# Antibody Fv variants against a bacterial DUF3791 domain-containing protein

Target sequence: MMANPILLQRKYARIIVLLATQLHISLAEALDCFMFSKTYEMMSEGIADLHCLSDDYLVEEILREQQNG

Starting Fv, numbered sequentially along each chain: VH: QVQLVQSGAEVKKPGSSVKVSCKASGGTLSNYLVGWVRQAPGQGLEWVGSVRPTIDFTNYARKFQGRVTITADKSSNIAYMELTSLRFEDTAVYYCARGTEGDPYDLSGSSYLYFGVWGQGTTVTVSS VL: QSALTQPPSASGSPGQSVTISCTGTYNKKERLYGLSWYQQHAGKVPKLMIFEVSKRPSGVPDRFSGSKSGNTASLTVSGLQAEDEADYYCSSYTNINIRTVFGGGTKLTVL

Computed backbone of the complex, before any changes:
């Protein structure tokens, strides 16, 4: 399923808010964290239909990157 | 009024392990960053790692990756740091510290990744 | 080396102002966020003096102030007093992996 650009942008916004809440950082810091993640890189390139996965799953993947990287 | 009370001093042999506890009273650890910071004699502050107990999210300094485990028990309000394969250079005072008071769900541009409350420190001496 | 660079020492006479710098090392892959300052007297635990660049916790005298310009943060101690003699550490955290970093510390001497 191809990503709808508007729905994808809204999904990014939800993920950023979840990151800020769970990491106890500002929205600006969470945006930066998200933008530099491998998960975002892959989503933005359309890899493996990652945009179809739940917000919670993708947040967990980003958190895992933060602990492993 | 939050106080962090750490377990007592330890003398350990090289190759062994140490587990230091940090109990909060007058407040909670669960919604805050809990960090471990050490200071070798005559040296500066060195971050070891941190945990966010609510989501069990841990990060470690690269130099300690593979040797350190930081945990927190939300129900008992106790955090732990375990350091394995001890070396002479691990001799230090180990502090636990917690983020300051605040609402961690307030997204108005504040961050809670700084340490406002410190434990008294636990001296770990590694000697043969 | 630490990603935060501080001068190893600073000094001033009573009543003067002293500024301690803290400069972040540029890294294309890792950026530093937050900025806090800790005071540590000899044999004592660290105490948070400044957070979020310029904010003071309750109980910290207003003669301690913080600022930031570019990659360099500054702690200014005005009206210098004997009890200000201590080690001062800046601290930040990385945007990737959320790792805390401390500067190497500055020993402030009151002459």
């Amino acid at each position: 399923m191809m990503a709808n650009p508007i729905l994808l942008q809204r999904k990014y916004a939800r993920i950023i808010v979840l990151l800020a809440t769970q990491l106890h950082i500002s929205l600006a810091e969470a945006l930066d964290c998200f933008m530099f993640s491998k998960t975002y890189e892959m989503m933005s390139e359309g890899i493996a239909d990652l945009h179809c996965l739940s917000d919670d799953y993708l947040v967990e993947e980003i958190l895992r990157e933060q602990q492993n990287g | 009024q939050v106080q962090l009370v750490q377990s007592g001093a330890e003398v350990k042999k090289p190759g062994s392990s140490v587990k230091v506890s940090c109990k909060a009273s007058g407040g909670t650890l669960s919604n805050y960053l809990v960090g471990w910071v050490r200071q070798a004699p005559g040296q500066g502050l060195e971050w070891v790692g941190s945990v966010r107990p609510t989501i069990d999210f841990t990060n470690y300094a690269r130099k300690f990756q593979g040797r350190v485990t930081i945990t927190a028990d939300k129900s008992s309000n106790i955090a732990y740091m375990e350091l394995t394969s001890l070396r002479f250079e691990d001799t230090a005072v180990y502090y636990c510290a917690r983020g300051t008071e605040g609402d961690p769900y307030d997204l108005s541009g504040s961050s809670y990744l700084y340490f406002g409350v410190w434990g008294q420190g636990t001296t770990v001496t590694v000697s043969s | 080396q630490s990603a935060l660079t501080q001068p190893p020492s600073a000094s001033g006479s009573p009543g003067q102002s002293v500024t301690i710098s803290c400069t972040g090392t540029y890294n294309k892959k890792e950026r530093l966020y937050g900025l806090s300052w800790y005071q540590q007297h000899a044999g004592k635990v660290p105490k948070l003096m400044i957070f979020e660049v310029s904010k003071r916790p309750s109980g910290v005298p207003d003669r301690f102030s913080g600022s930031k310009s570019g990659n360099t943060a500054s702690l200014t101690v005005s009206g210098l007093q004997a009890e200000d003699e201590a080690d001062y550490y800046c601290s930040s955290y990385t945007n990737i992996n959320i790792r805390t970093v401390f500067g190497g510390g500055t020993k402030l001497t009151v002459l």

All structures and outcomes here were predicted computationally, and none was measured in an assay.

## Contacts around target H24, D32 and Q67

The first variant combined heavy-chain Y112L with light-chain N95D. Y112 had packed against target H24, with a hydrogen bond between their backbones, and N95 had hydrogen-bonded to target D32. The modelled interface deteriorated. No reliable binding mode emerged; repulsion between the new aspartate and D32 is plausible, but either mutation could have been responsible.

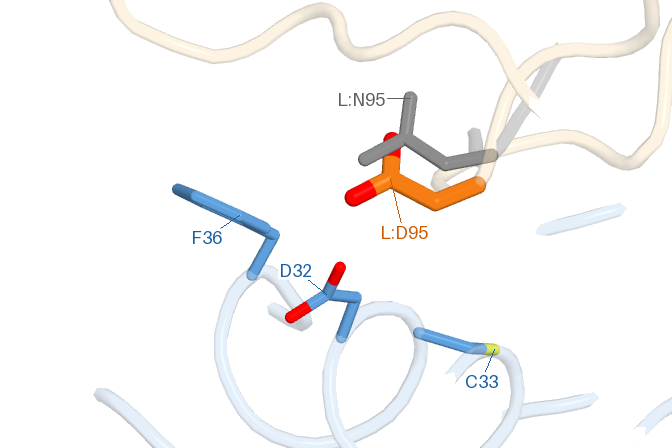
Light-chain N95D near target D32, C33 and F36, with the old side chain gray, the new one orange and target residues blue. In every panel, a dashed line is a polar contact in that particular model; the text follows the consensus of the predictions, so the two can differ.

Heavy-chain P104S and S111M replaced a proline resting on target H24 and a serine hydrogen-bonded to target E29 and the S26 backbone. The predicted effect was negative. The complex could not be modelled with confidence, leaving the cause unresolved.

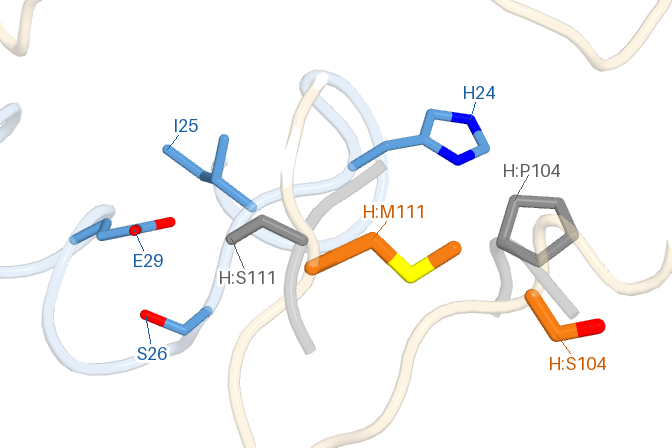
Heavy-chain P104S and S111M near target H24, I25, S26 and E29.

Light-chain R31L and G34Y came next. R31 had formed a salt bridge with target D32 and leaned on F36, while G34 only grazed target E29. The modelled interaction got weaker, and the binder's placement became uncertain. Leucine cannot pair with a carboxylate, and tyrosine may have crowded the glycine's position.

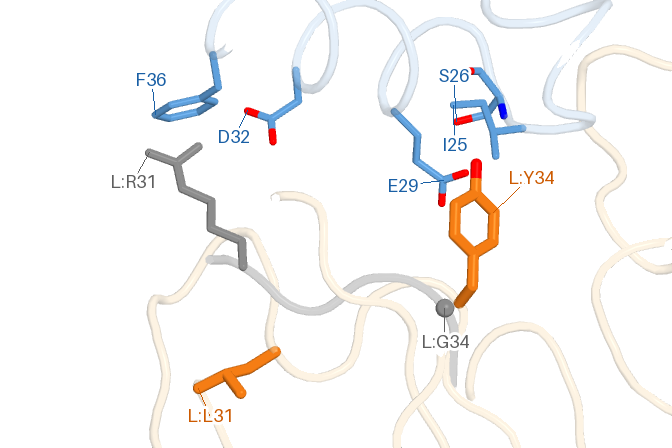
Light-chain R31L and G34Y, laid onto the earlier design's pose, near target I25, S26, E29, D32 and F36.

Heavy-chain T58D was paired with G109I. T58 had hydrogen-bonded to target Q67 through both backbone and side chain, and G109 had brushed target S26. The modelled interface deteriorated. Without a trustworthy structure, the added charge could not be separated from the lost glycine flexibility.

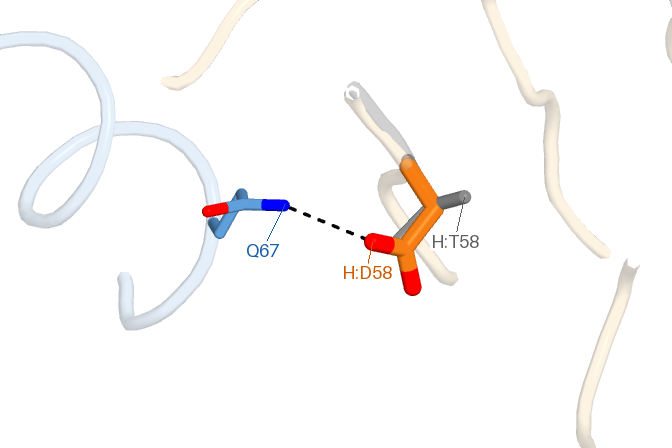
Heavy-chain T58D beside target Q67.

Light-chain N95V, on its own, replaced the asparagine hydrogen-bonded to target D32. The predicted effect was positive, and this became the working design. Valine packed against target I25 and E29, although light-chain N97 stopped packing on target Q66. A compact nonpolar group apparently suited this site better than a polar one, perhaps because light-chain R31 and Y33 already supplied partners for D32.

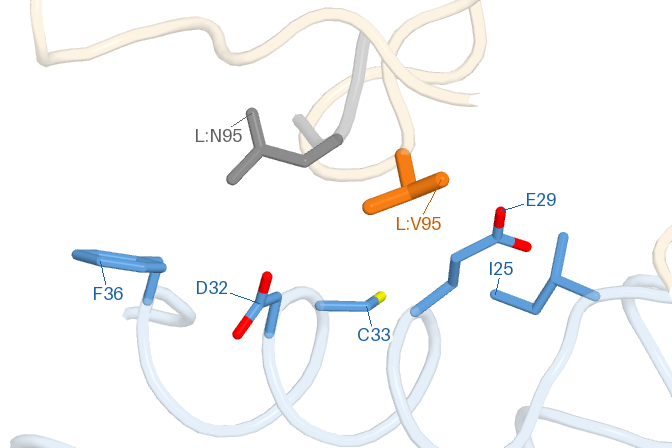
Light-chain N95V among target I25, E29, D32, C33 and F36.

## CDR-H3 and the light-chain loops

Heavy-chain P104Y and L107I altered the proline on target H24 and a leucine lying against target A20 and L27. The modelled interface was essentially unchanged, so the working design was kept. Tyrosine packed on target T21 instead, and isoleucine retained only L27, suggesting an even trade of contacts.

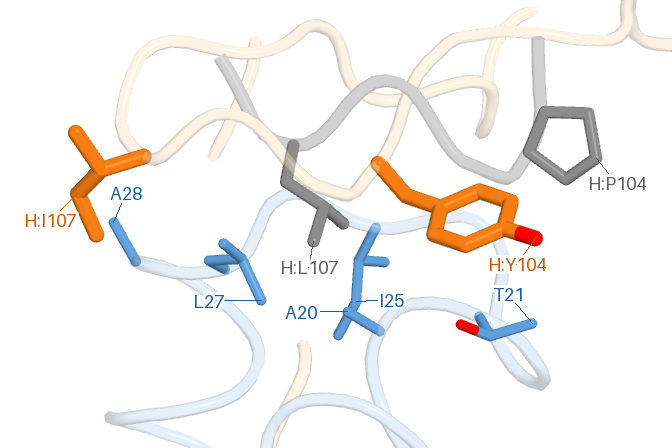
Heavy-chain P104Y and L107I near target A20, T21, I25, L27 and A28, with the old binder laid onto the new pose.

Light-chain Y33R was combined with I96T. Y33 had packed on target E29 and D32 and hydrogen-bonded to D32; I96 had packed on target F36, with its backbone bonded to Q66. The modelled interaction got much weaker. No dependable complex was predicted. Although arginine complements acidic residues in charge, losing both an aromatic ring and a hydrophobic contact may have mattered more.

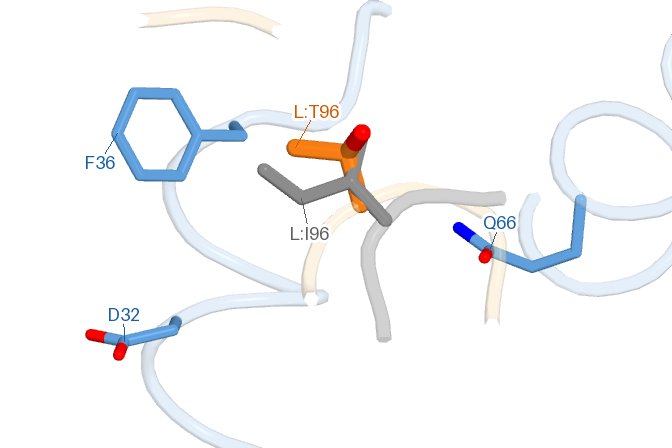
Light-chain I96T near target D32, F36 and Q66.

Heavy-chain S111R and light-chain N97Y replaced the serine bonded to target E29 and an asparagine that touched target G69 and bonded to Q66 through its backbone. The predicted effect was neutral, and neither mutation was retained. Arginine packed on target I25 without forming a salt bridge, while tyrosine lay against target E65, Q66 and G69. Heavy-chain L107 gained a backbone bond to target L27, but heavy-chain N31 and Y112 lost theirs to target H24, and Y105 left target T21. Gains and losses may have cancelled.

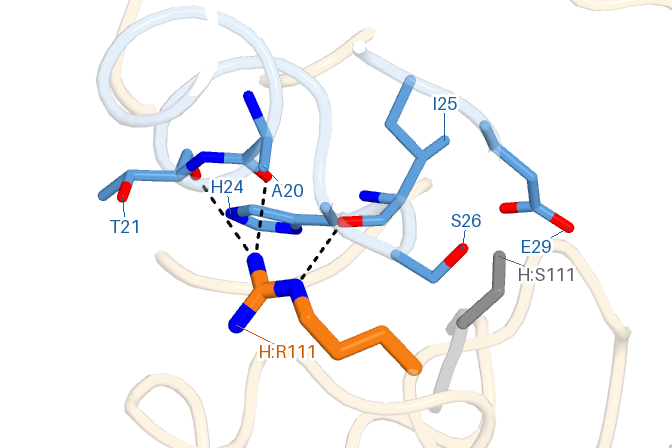
Heavy-chain S111R near target A20, T21, H24, I25, S26 and E29.

Heavy-chain Y105W and S111F put larger aromatic groups at positions that had packed on target T21 and bonded to E29, respectively. The modelled interaction stayed about the same. Neither new residue made a lasting contact, and the same two backbone bonds to target H24 disappeared, suggesting that these interactions were dispensable here.

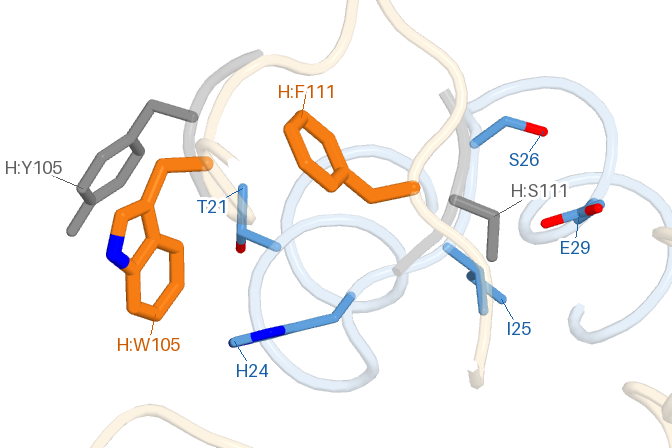
Heavy-chain Y105W and S111F near target T21, H24, I25, S26 and E29.

Heavy-chain Y105G and L107Q removed the ring on target T21 and the leucine on target A20 and L27. Little changed in the modelled interface. Glycine only skimmed A20 and T21, and glutamine scarcely reached L27, so hydrophobic packing at this edge probably contributed little.

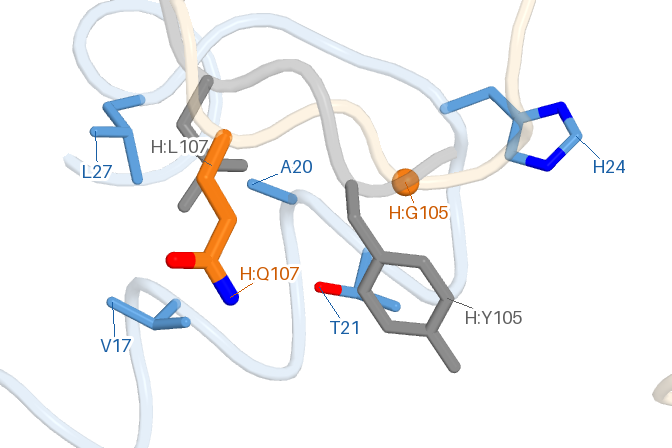
Heavy-chain Y105G and L107Q near target V17, A20, T21, H24 and L27.

## The sites at target Q22 and E29

The single mutation heavy-chain I55Q replaced an isoleucine packed against target Q22. Its predicted effect was negative. Glutamine made only marginal contact with Q22. Although that target residue is polar, its methylene groups offer a nonpolar surface, which the branched isoleucine probably covered better.

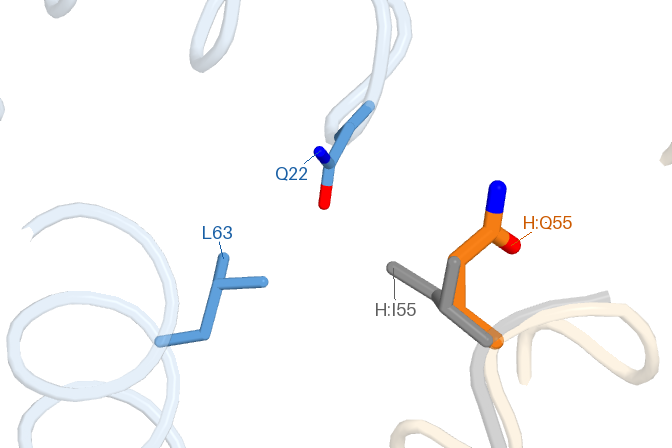
Heavy-chain I55Q near target Q22 and L63.

Heavy-chain Y105W, at the target T21 contact, was next paired with light-chain Y93R. Y93 had both packed against and hydrogen-bonded to target E29. The modelled interface deteriorated sharply, and no credible binding mode remained. Y105W had been tolerated alongside S111F, which cast suspicion on Y93R or on this particular pairing.

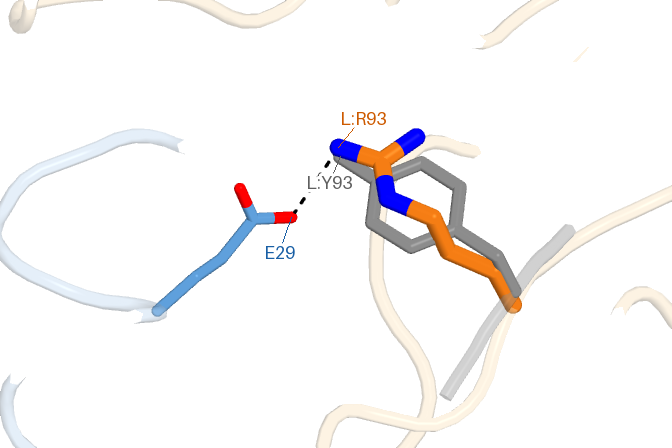
Light-chain Y93R beside target E29.

Light-chain Y93R was also combined with heavy-chain P104R, changing the residues on target E29 and H24, respectively. The modelled interaction got weaker. R93 formed a salt bridge with E29, whereas R104 hardly reached H24. Light-chain Y33 and V95 gained packing on target A28 and D32, and heavy-chain L113 shifted from target I25 to H24, while both backbone bonds to H24 were lost. The salt bridge was evidently insufficient in this combination.

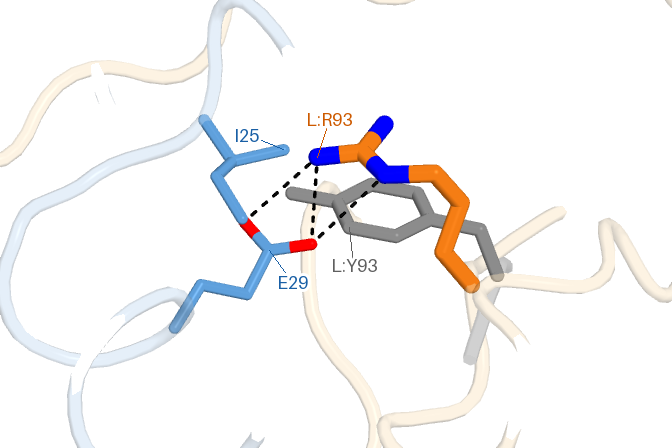
Light-chain Y93R near target I25 and E29.

Heavy-chain S111A removed only the hydroxyl that bonded to target E29. The predicted effect was negative. Alanine made no persistent contact, heavy-chain S110 took over the bond to E29, and the backbone bonds to target H24 were again lost. The contacts did not explain this outcome, since the variants carrying arginine or phenylalanine here had shed the same bonds without a net penalty.

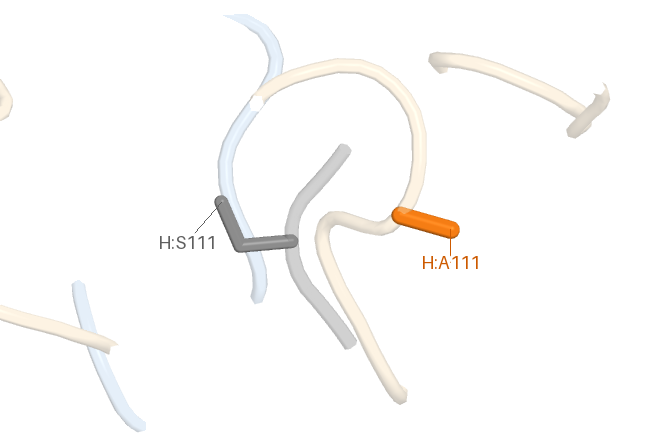
Heavy-chain S111A, with the old binder laid onto the new pose and no target residue close enough to be drawn.

## Around target L23 and the C-terminal helix

Light-chain N97G and I98L were introduced together. N97 had touched target G69 and made a backbone bond to Q66, and I98 had packed on target L23. The modelled interface improved, and both mutations joined the working design. Glycine kept the backbone bond, while leucine packed on Q66 as well as L23; heavy-chain F57 lost its Q66 contact. A more flexible loop and a differently branched side chain may have fitted the helix end better, though their contributions were not separated.

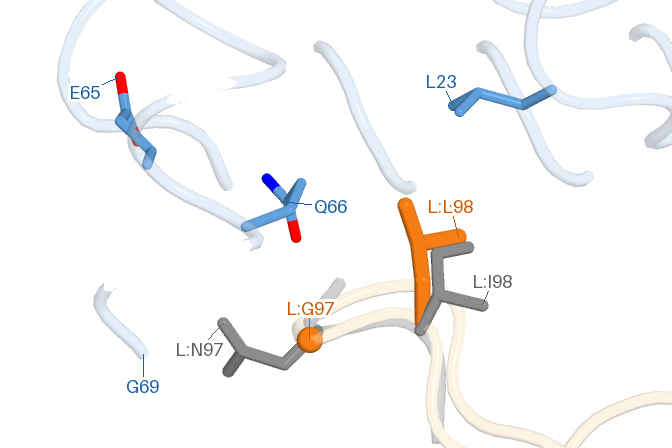
Light-chain N97G and I98L near target L23, E65, Q66 and G69.

Heavy-chain F57W was combined with light-chain Y93R. F57 had packed on target L23, L63 and Q67, and Y93 had remained bonded to target E29. The modelled interaction got stronger, and the pair was carried forward. Tryptophan kept that packing, added Q66 and hydrogen-bonded to the L63 backbone, while R93 formed a salt bridge with E29. Light-chain K29, Y33 and V95 gained packing on target F36, A28 and D32, respectively; heavy-chain S111 and Y112 lost their hydrogen bonds to the target. Given the earlier Y93R results, the larger indole and its NH donor were a plausible source of the gain, but F57W was never tested alone and the background had also changed.

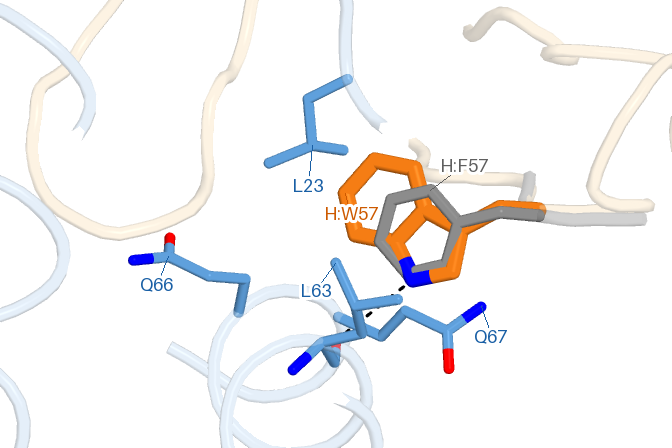
Heavy-chain F57W among target L23, L63, Q66 and Q67.

Heavy-chain N31K and T58S changed a residue that by then only grazed target H24 and one whose backbone bonded to target Q67. The predicted effect was negligible, and the working design stood. Lysine remained peripheral and serine preserved the bond, consistent with a contact that did not need threonine's methyl group.

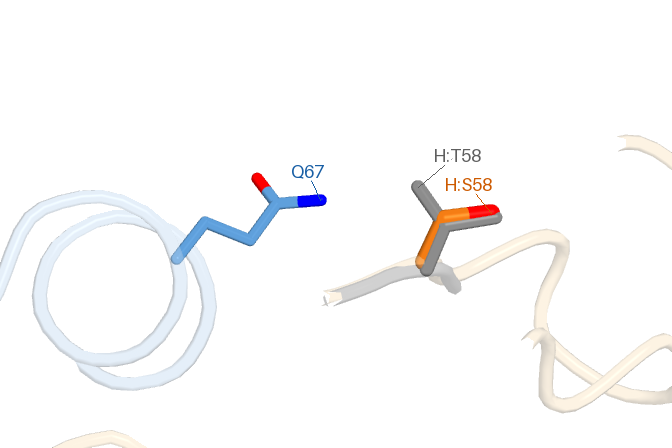
Heavy-chain T58S beside target Q67.

## What the target wants from a binder

The best design carried heavy-chain F57W and light-chain Y93R, N95V, N97G and I98L. Its interface was modelled with confidence, and its predicted interaction was much stronger than that of the starting Fv.

Final sequence: VH: QVQLVQSGAEVKKPGSSVKVSCKASGGTLSNYLVGWVRQAPGQGLEWVGSVRPTIDWTNYARKFQGRVTITADKSSNIAYMELTSLRFEDTAVYYCARGTEGDPYDLSGSSYLYFGVWGQGTTVTVSS VL: QSALTQPPSASGSPGQSVTISCTGTYNKKERLYGLSWYQQHAGKVPKLMIFEVSKRPSGVPDRFSGSKSGNTASLTVSGLQAEDEADYYCSSRTVIGLRTVFGGGTKLTVL

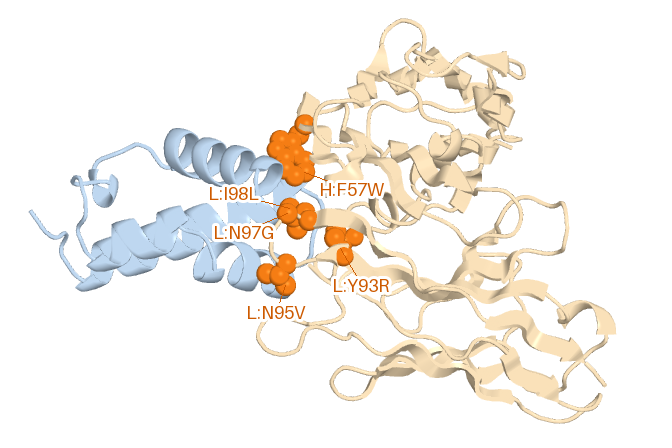
The whole final complex, with the target pale blue, the binder pale orange and side chains that differ from the start as orange spheres.

The predictions favored nonpolar coverage of target Q22, L23, L63 and Q66, supplied by isoleucine at heavy-chain 55, a large aromatic at heavy-chain 57 and leucine at light-chain 98. Target Q66 and Q67 were held largely by binder backbone groups, including those of light-chain G97 and heavy-chain T58, so small side chains sufficed at those two positions.

At target E29 and D32, the favored arrangement mixed charge with packing: arginine at light-chain 31, tyrosine at 33 and valine at 95, which finally lay against target D32 and F36. Arginine at light-chain 93 paired with E29 but featured in an improvement only alongside heavy-chain F57W. Heavy-chain Y112 and L113 covered target H24 and I25, whereas heavy-chain 105 and 107 tolerated varied side chains.

The predictions argued against glutamine at heavy-chain 55 and alanine at heavy-chain 111. Paired mutations also counselled caution about removing light-chain R31 or Y33, replacing heavy-chain Y112, or placing an acid beside target D32. Adding positive charge near the acidic patch was not in itself enough to improve the modelled interface.